Engineer: The target is a bacterial 2-phosphoglycerate kinase: MKTVIIGGVCRTGKSRLANTIFTNTKSTIIHADNLTNFLKNYVPEKFSVDFQLDGVLKPDPREIVVKKLIRNMGKEFDYLKIIESSVITPTTVARHFQGDRYISLFLGYPHVDVLQKLNEIRQAAVNDRYCWSHQYSDREMIRYIKHFKQLSIEIEHICQQFDIQFVDTSKHWSNAIQIAYDWIIRQLLTS

The starting design is a 65-residue minibinder: MKKIPYGNLSPILEKLAKILAKIMKPKPGETLEEFLERAADKLFRASKAAQNGGDEKEIKEILAE

The predicted pose of the binder on its target:
Amino acid sequence: MKTVIIGGVCRTGKSRLANTIFTNTKSTIIHADNLTNFLKNYVPEKFSVDFQLDGVLKPDPREIVVKKLIRNMGKEFDYLKIIESSVITPTTVARHFQGDRYISLFLGYPHVDVLQKLNEIRQAAVNDRYCWSHQYSDREMIRYIKHFKQLSIEIEHICQQFDIQFVDTSKHWSNAIQIAYDWIIRQLLTS
Amino acid sequence: MKKIPYGNLSPILEKLAKILAKIMKPKPGETLEEFLERAADKLFRASKAAQNGGDEKEIKEILAE
Repeated sequence: MKTVIIGGVCRTGKSRLANTIFTNTKSTIIHADNLTNFLKNYVPEKFSVDFQLDGVLKPDPREIVVKKLIRNMGKEFDYLKIIESSVITPTTVARHFQGDRYISLFLGYPHVDVLQKLNEIRQAAVNDRYCWSHQYSDREMIRYIKHFKQLSIEIEHICQQFDIQFVDTSKHWSNAIQIAYDWIIRQLLTS
Repeated sequence: MKKIPYGNLSPILEKLAKILAKIMKPKPGETLEEFLERAADKLFRASKAAQNGGDEKEIKEILAE
């Protein structure tokens, strides 16, 4: 049974895409970001490692947890497995998760207008009192969006190098999510 | 026991990670990668035990290993 790996920076729609697949299939789903964010906050001080990306795409030690989950979502079950993570990289997918068992896709916004993206995030947060973005000023949010835009550019480039599917959410987010969903379903059906 | 082995595993994994965070310490000489691998193994095994109807004692024993 196949494993679907959905990567990309935050605010790309990974969770929406993963949930749409989950509700239309008989599957196991893991949303890994809360788990890996928790590990960032707990790592003993002696390890002295910054788990946040610093604007450069590089290996994140928390990827070890995601890799373990991908490998160990048991072949005992005849169900589709879906994992979405902002920590998994296309380099890791290329190195470790090739072949007919895996369907991999990355979302990103490499061409987004930063101010337009900020407005979309603020609008989406109006009806969500617990949205994490409420705690940050516009200046702080612009810094985060620029950071994730740069990471999306790097992720897109690496996906192109390894022939891994990348879907650009920069302009038409809902359409991009539909394109990504249709592509994944097509991959599932051609096996 | 039913709807597990499929469904949303995130809530179970997140609960177990909170418990693990309170009790797990790095071993002498352990690298960050080794620590995270050991943590991931415990989380996966404890989540399987929880899905298979394991009681709280069994789950805590796995996490405390």

Where does it sit?

Analyst: A binder loop pairs backbone to backbone with the target strand at S27 and I29. Binder helix 1 lies along target I30, F38 and Y42, while helix 2 runs from target F47 past I64, V65 and K68 to E76. All structures and binding effects here are model predictions, not experimental findings.

Engineer: What happens with K18T in helix 1, plus E33R and L36I in helix 2?

Analyst: The modelled interface deteriorates sharply. In the parent, the best design so far, K18 touches target F38, E33 touches target I64, and L36 rests on target P61, I64 and V65. The candidate cannot be placed reliably, so its contacts are unknown and no single mutation can be blamed.

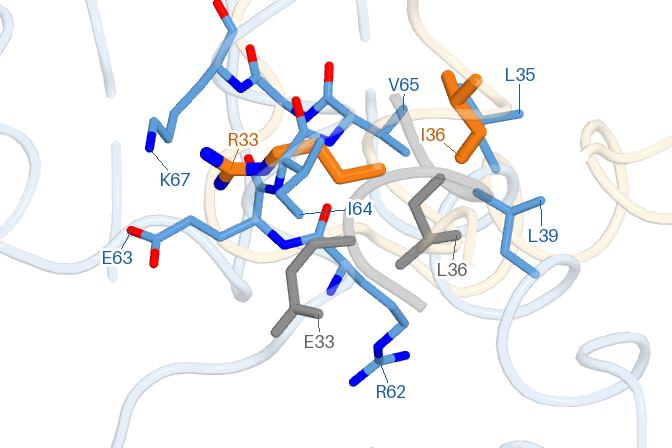
L36I and E33R overlaid on the parent's pose near target L39, I64 and V65, with old side chains gray, new ones orange and target residues blue. In every panel, a dashed line is a polar contact in that particular model; the discussion ignores those that don't recur across predictions.

Engineer: And A39M, in helix 2?

Analyst: It is predicted to improve binding greatly. The alanine makes no consistent contact, whereas methionine reaches target L39 and Y42. Its long, flexible, nonpolar side chain probably fills space left empty beside these hydrophobic residues. This candidate becomes the parent.

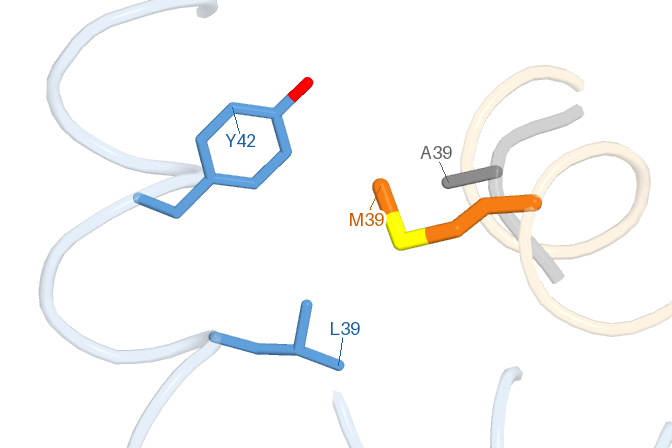
A39M with target L39 and Y42.

Engineer: What about L13K, in helix 1?

Analyst: That is predicted to impair binding severely. Leucine sits against target I30, and with lysine no dependable pose emerges. A likely reason is the cost of burying a charge against a hydrophobic surface.

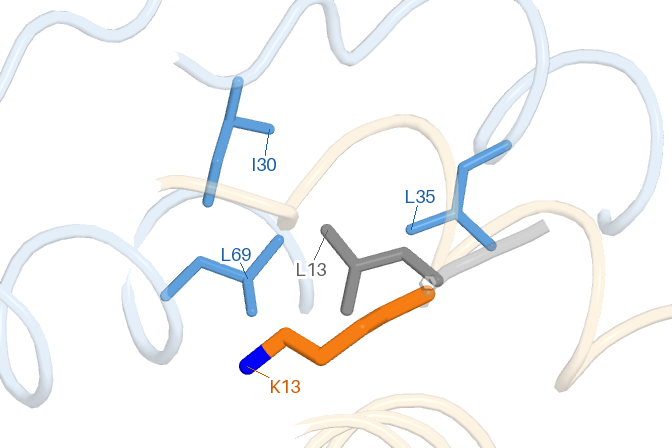
L13K overlaid on the parent's pose near target I30, L35 and L69.

Engineer: How does K18F fare?

Analyst: The modelled interface deteriorates. Phenylalanine touches target F38 just as lysine does, so the ring gains no new partner, and binder I4 loses contact with target Y79. The contacts do not clearly explain the decline.

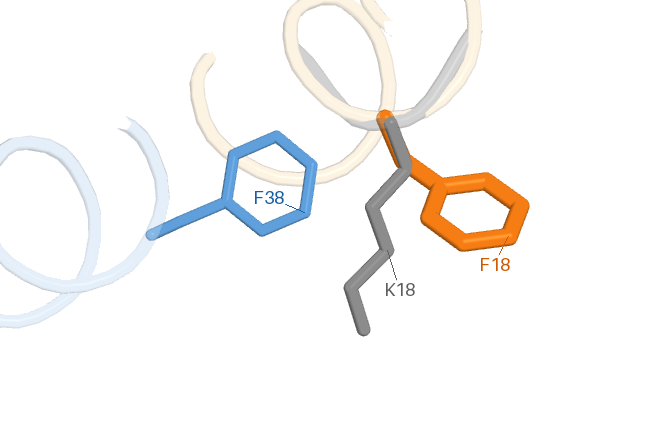
K18F with target F38.

Engineer: Suppose we combine Y6P and D55S, both in loops, with A40G in helix 2.

Analyst: Together they are predicted to impair binding heavily. Proline keeps the tyrosine's contacts with target K26, S27 and Y79, and neither residue at binder position 55 engages the target steadily. Alanine 40 nestles against target V65 and K68, which glycine hardly reaches. Losing that methyl group could weaken both packing and the helix, though its share is uncertain.

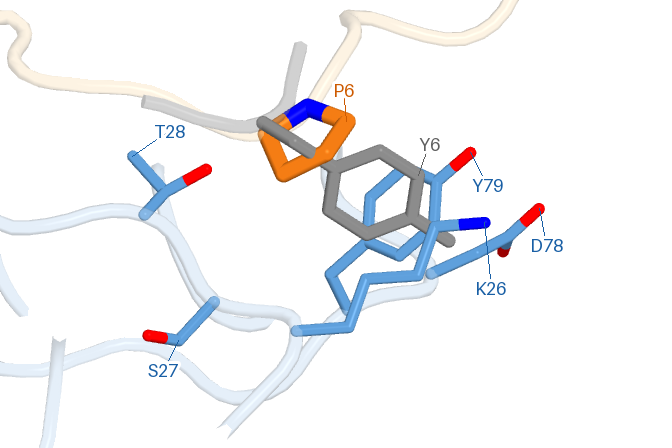
Y6P with target K26, S27 and Y79.

Engineer: What does A21G do in helix 1?

Analyst: It is predicted to impair binding. Alanine lies against target F38 and Y42, while glycine only grazes Y42. Binder A17 also loses target F38, and binder M39 loses target L39. The methyl group seems to help seat the helix on these rings.

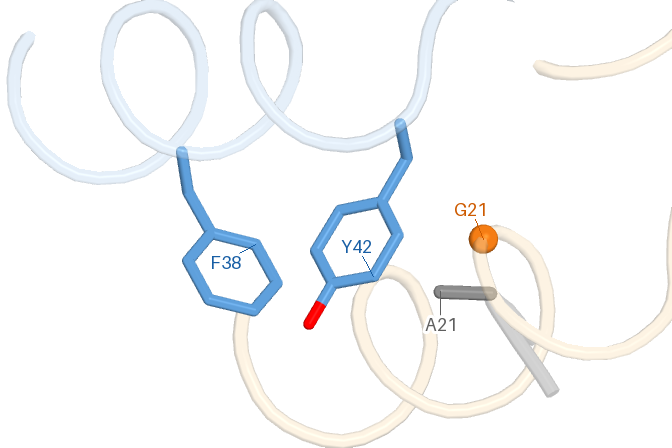
A21G with target F38 and Y42.

Engineer: And A21E, at the same position?

Analyst: Here the modelled interface deteriorates markedly. Glutamate hydrogen-bonds to target N41 and, through its backbone, to Y42, but gives up target F38. Binder P5 also loses its hydrogen bond to target T28. Taken with the glycine result, this suggests that a small nonpolar side chain suits the spot, and that new hydrogen bonds need not repay lost packing.

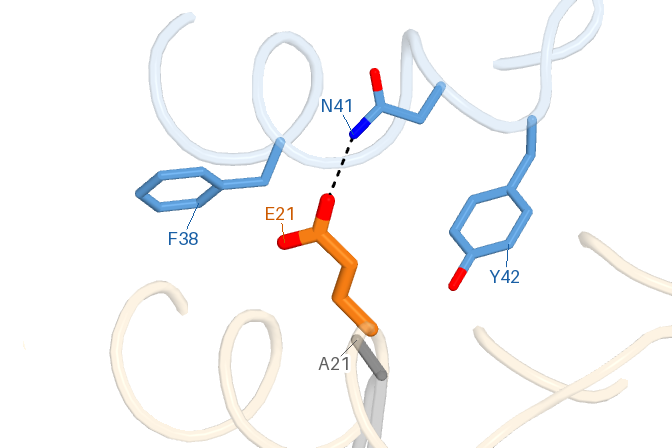
A21E with target F38, N41 and Y42.

Engineer: What comes of A40G, F44Y and S47R, all in helix 2?

Analyst: The set is predicted to impair binding strongly. In the parent, A40 meets target V65 and K68, F44 lies on target L69, N72 and M73, and S47 has no steady partner. The candidate's placement is too uncertain to show which mutation matters.

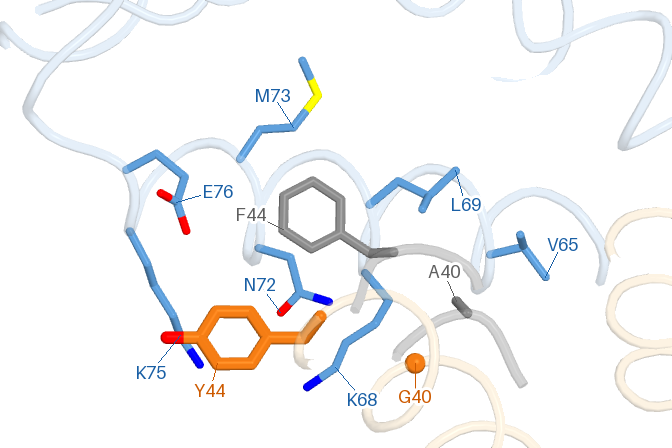
F44Y and A40G overlaid on the parent's pose near target V65, K68, L69, N72 and M73.

Engineer: How about L20M in helix 1, with E33R and E37Y in helix 2?

Analyst: The modelled interface deteriorates badly. The parent's L20 only brushes target Y42, and both glutamates touch target I64. Again there is no trustworthy pose. Removing two acids and adding arginine near target K68 and R71 may be electrostatically unfavorable, but that is conjecture.

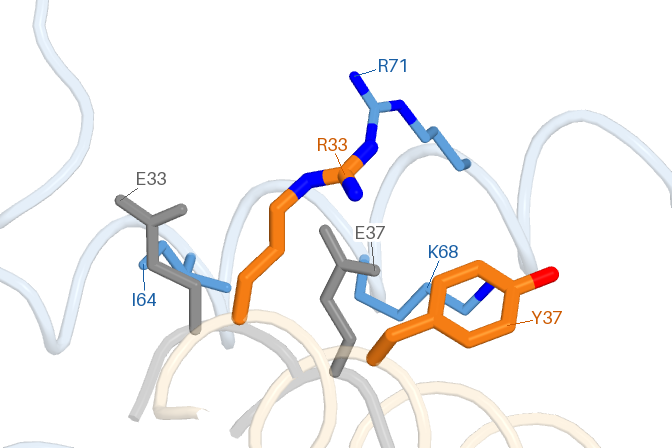
E37Y and E33R overlaid on the parent's pose near target I64, K68 and R71.

Engineer: And L13F together with E33L and K48R?

Analyst: A large deterioration of the modelled interface follows. Phenylalanine keeps target I30 and adds L69, while binder position 33 switches from target I64 to P61. Arginine fails to keep the lysine's salt bridge to target E76, and binder L36 loses target I64 and V65. These losses may outweigh the gains, which include a salt bridge from binder D41 to target K68.

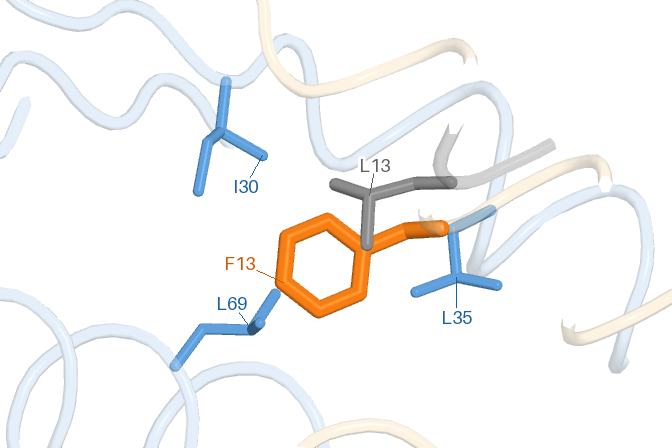
L13F with target I30, L35 and L69.

Engineer: What about M24F, in the loop after helix 1?

Analyst: It is predicted to impair binding substantially. The methionine's backbone hydrogen-bonds to target Y42, and with phenylalanine the binder has no convincing placement. A rigid ring might disturb the loop, but a backbone contact alone does not explain this result.

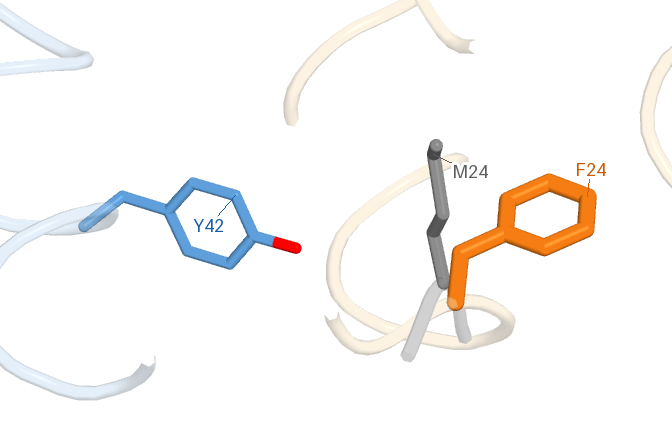
M24F overlaid on the parent's pose near target Y42.

Engineer: What happens with S10T in helix 1, plus L32Q and F44Y in helix 2?

Analyst: The modelled interface improves greatly. Threonine keeps the serine's hydrogen bond to the backbone of target H31 and also packs against that residue. Glutamine retains target F47 but drops the leucine's contacts with V49 and P61. Tyrosine keeps target L69, N72 and M73, adds I30, and hydrogen-bonds to E76.

Engineer: So does the tyrosine deserve the credit?

Analyst: Its hydroxyl plausibly suits a spot where hydrophobic surface meets an acid, but no candidate isolates it, and F44Y also appears in the unfavorable set with A40G and S47R. All three mutations carry forward as the new parent.

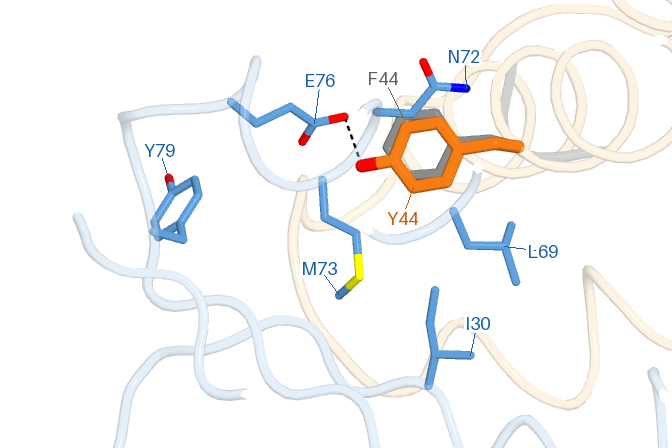
F44Y with target I30, L69, N72, M73 and E76.

Engineer: What does Q32I do to that parent?

Analyst: It is predicted to impair binding considerably. Isoleucine trades the glutamine's contact with target F47 for P44 and P61. Despite some new contacts along helix 1, binder A17, A21 and L36 lose target F38, Y42 and V65, respectively. Both leucine and glutamine reach target F47, so branching next to the backbone may be the problem.

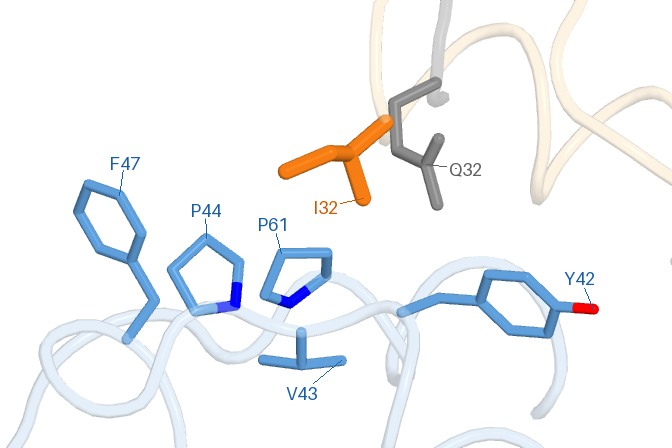
Q32I with target P44, F47 and P61.

Engineer: And E33T, E37V and Y44H, along helix 2?

Analyst: The modelled interface deteriorates steeply. Threonine loses target I64. Valine touches it, but gives up the glutamate's contact with target K68 and salt bridge to R71. Histidine keeps only target N72 from the tyrosine's broad patch, and binder D41 loses its hydrogen bond to that residue. Lost packing and charge pairing probably both contribute.

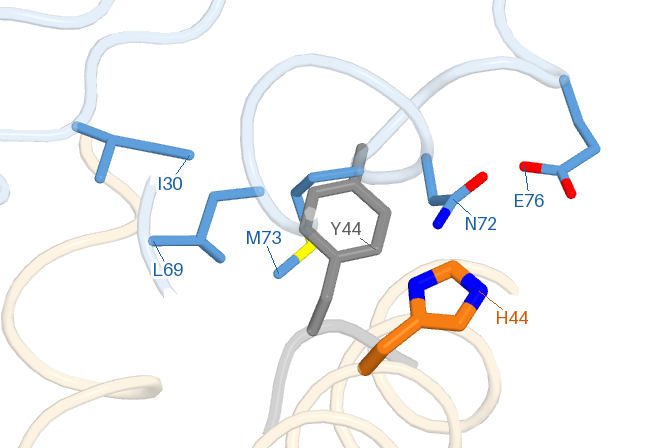
Y44H with target I30, L69, N72, M73 and E76.

Engineer: What about Y6P and A40G with L9F, at the start of helix 1?

Analyst: They are predicted to impair binding by a wide margin. Proline again preserves the tyrosine's contacts. Phenylalanine keeps the leucine's backbone hydrogen bond to target I29 and its contact with I30, but swaps T28 for F77. Glycine again scarcely meets target V65 and K68. Every candidate carrying A40G fares poorly, though it never appears alone.

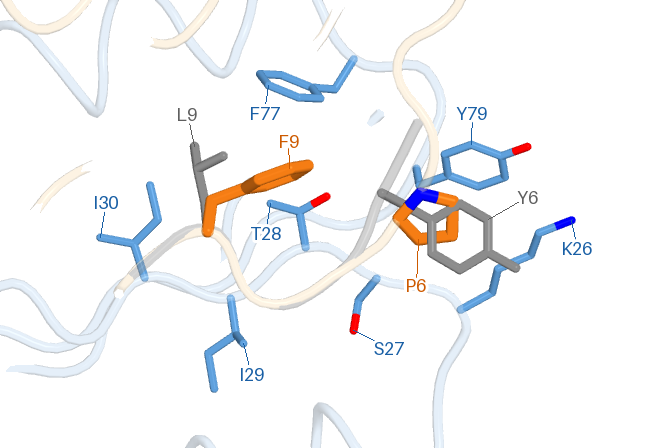
Y6P and L9F with target K26, S27, I29, I30, F77 and Y79.

Engineer: Which design is best overall?

Analyst: The one carrying A39M, S10T, L32Q and F44Y, with predicted binding far better than the start and a confidently modelled interface: MKKIPYGNLTPILEKLAKILAKIMKPKPGETQEEFLERMADKLYRASKAAQNGGDEKEIKEILAE

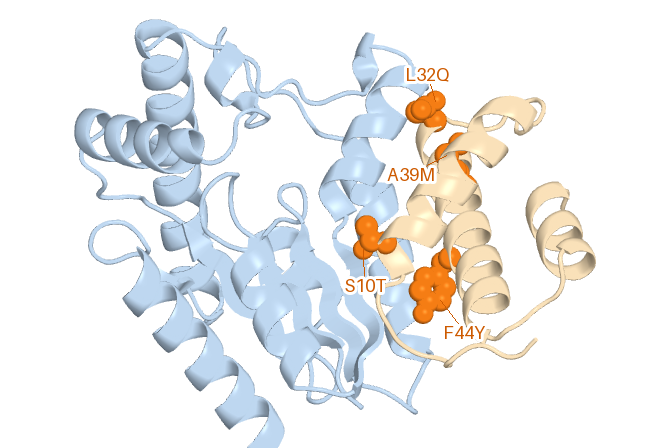
The final complex, with the target pale blue, the binder pale orange and side chains that differ from the start as orange spheres.

Engineer: What does this target want from a binder?

Analyst: The predictions favor backbone pairing from binder G7 and L9 to the target strand, alongside well-fitted nonpolar packing. That means leucine at binder position 13 against target I30, alanine at 21 against target F38 and Y42, and a long, flexible hydrophobe at 39 reaching target L39. Binder L36 and A40 cover target V65, with unbranched glutamine at 32 on target F47.

The favored design also has threonine at 10 on target H31, and tyrosine at 44 spanning target L69, M73 and E76, though their separate contributions are unknown. Its charges complement the target's: binder E37, D41 and K48 pair with target R71, K68 and E76, respectively.

The predictions argue against lysine at binder position 13, glycine or glutamate at 21, phenylalanine at 18 or 24, and isoleucine at 32. Glycine at 40 and replacing the acids at 33 and 37 also look unfavorable, on the weaker evidence of combined mutations.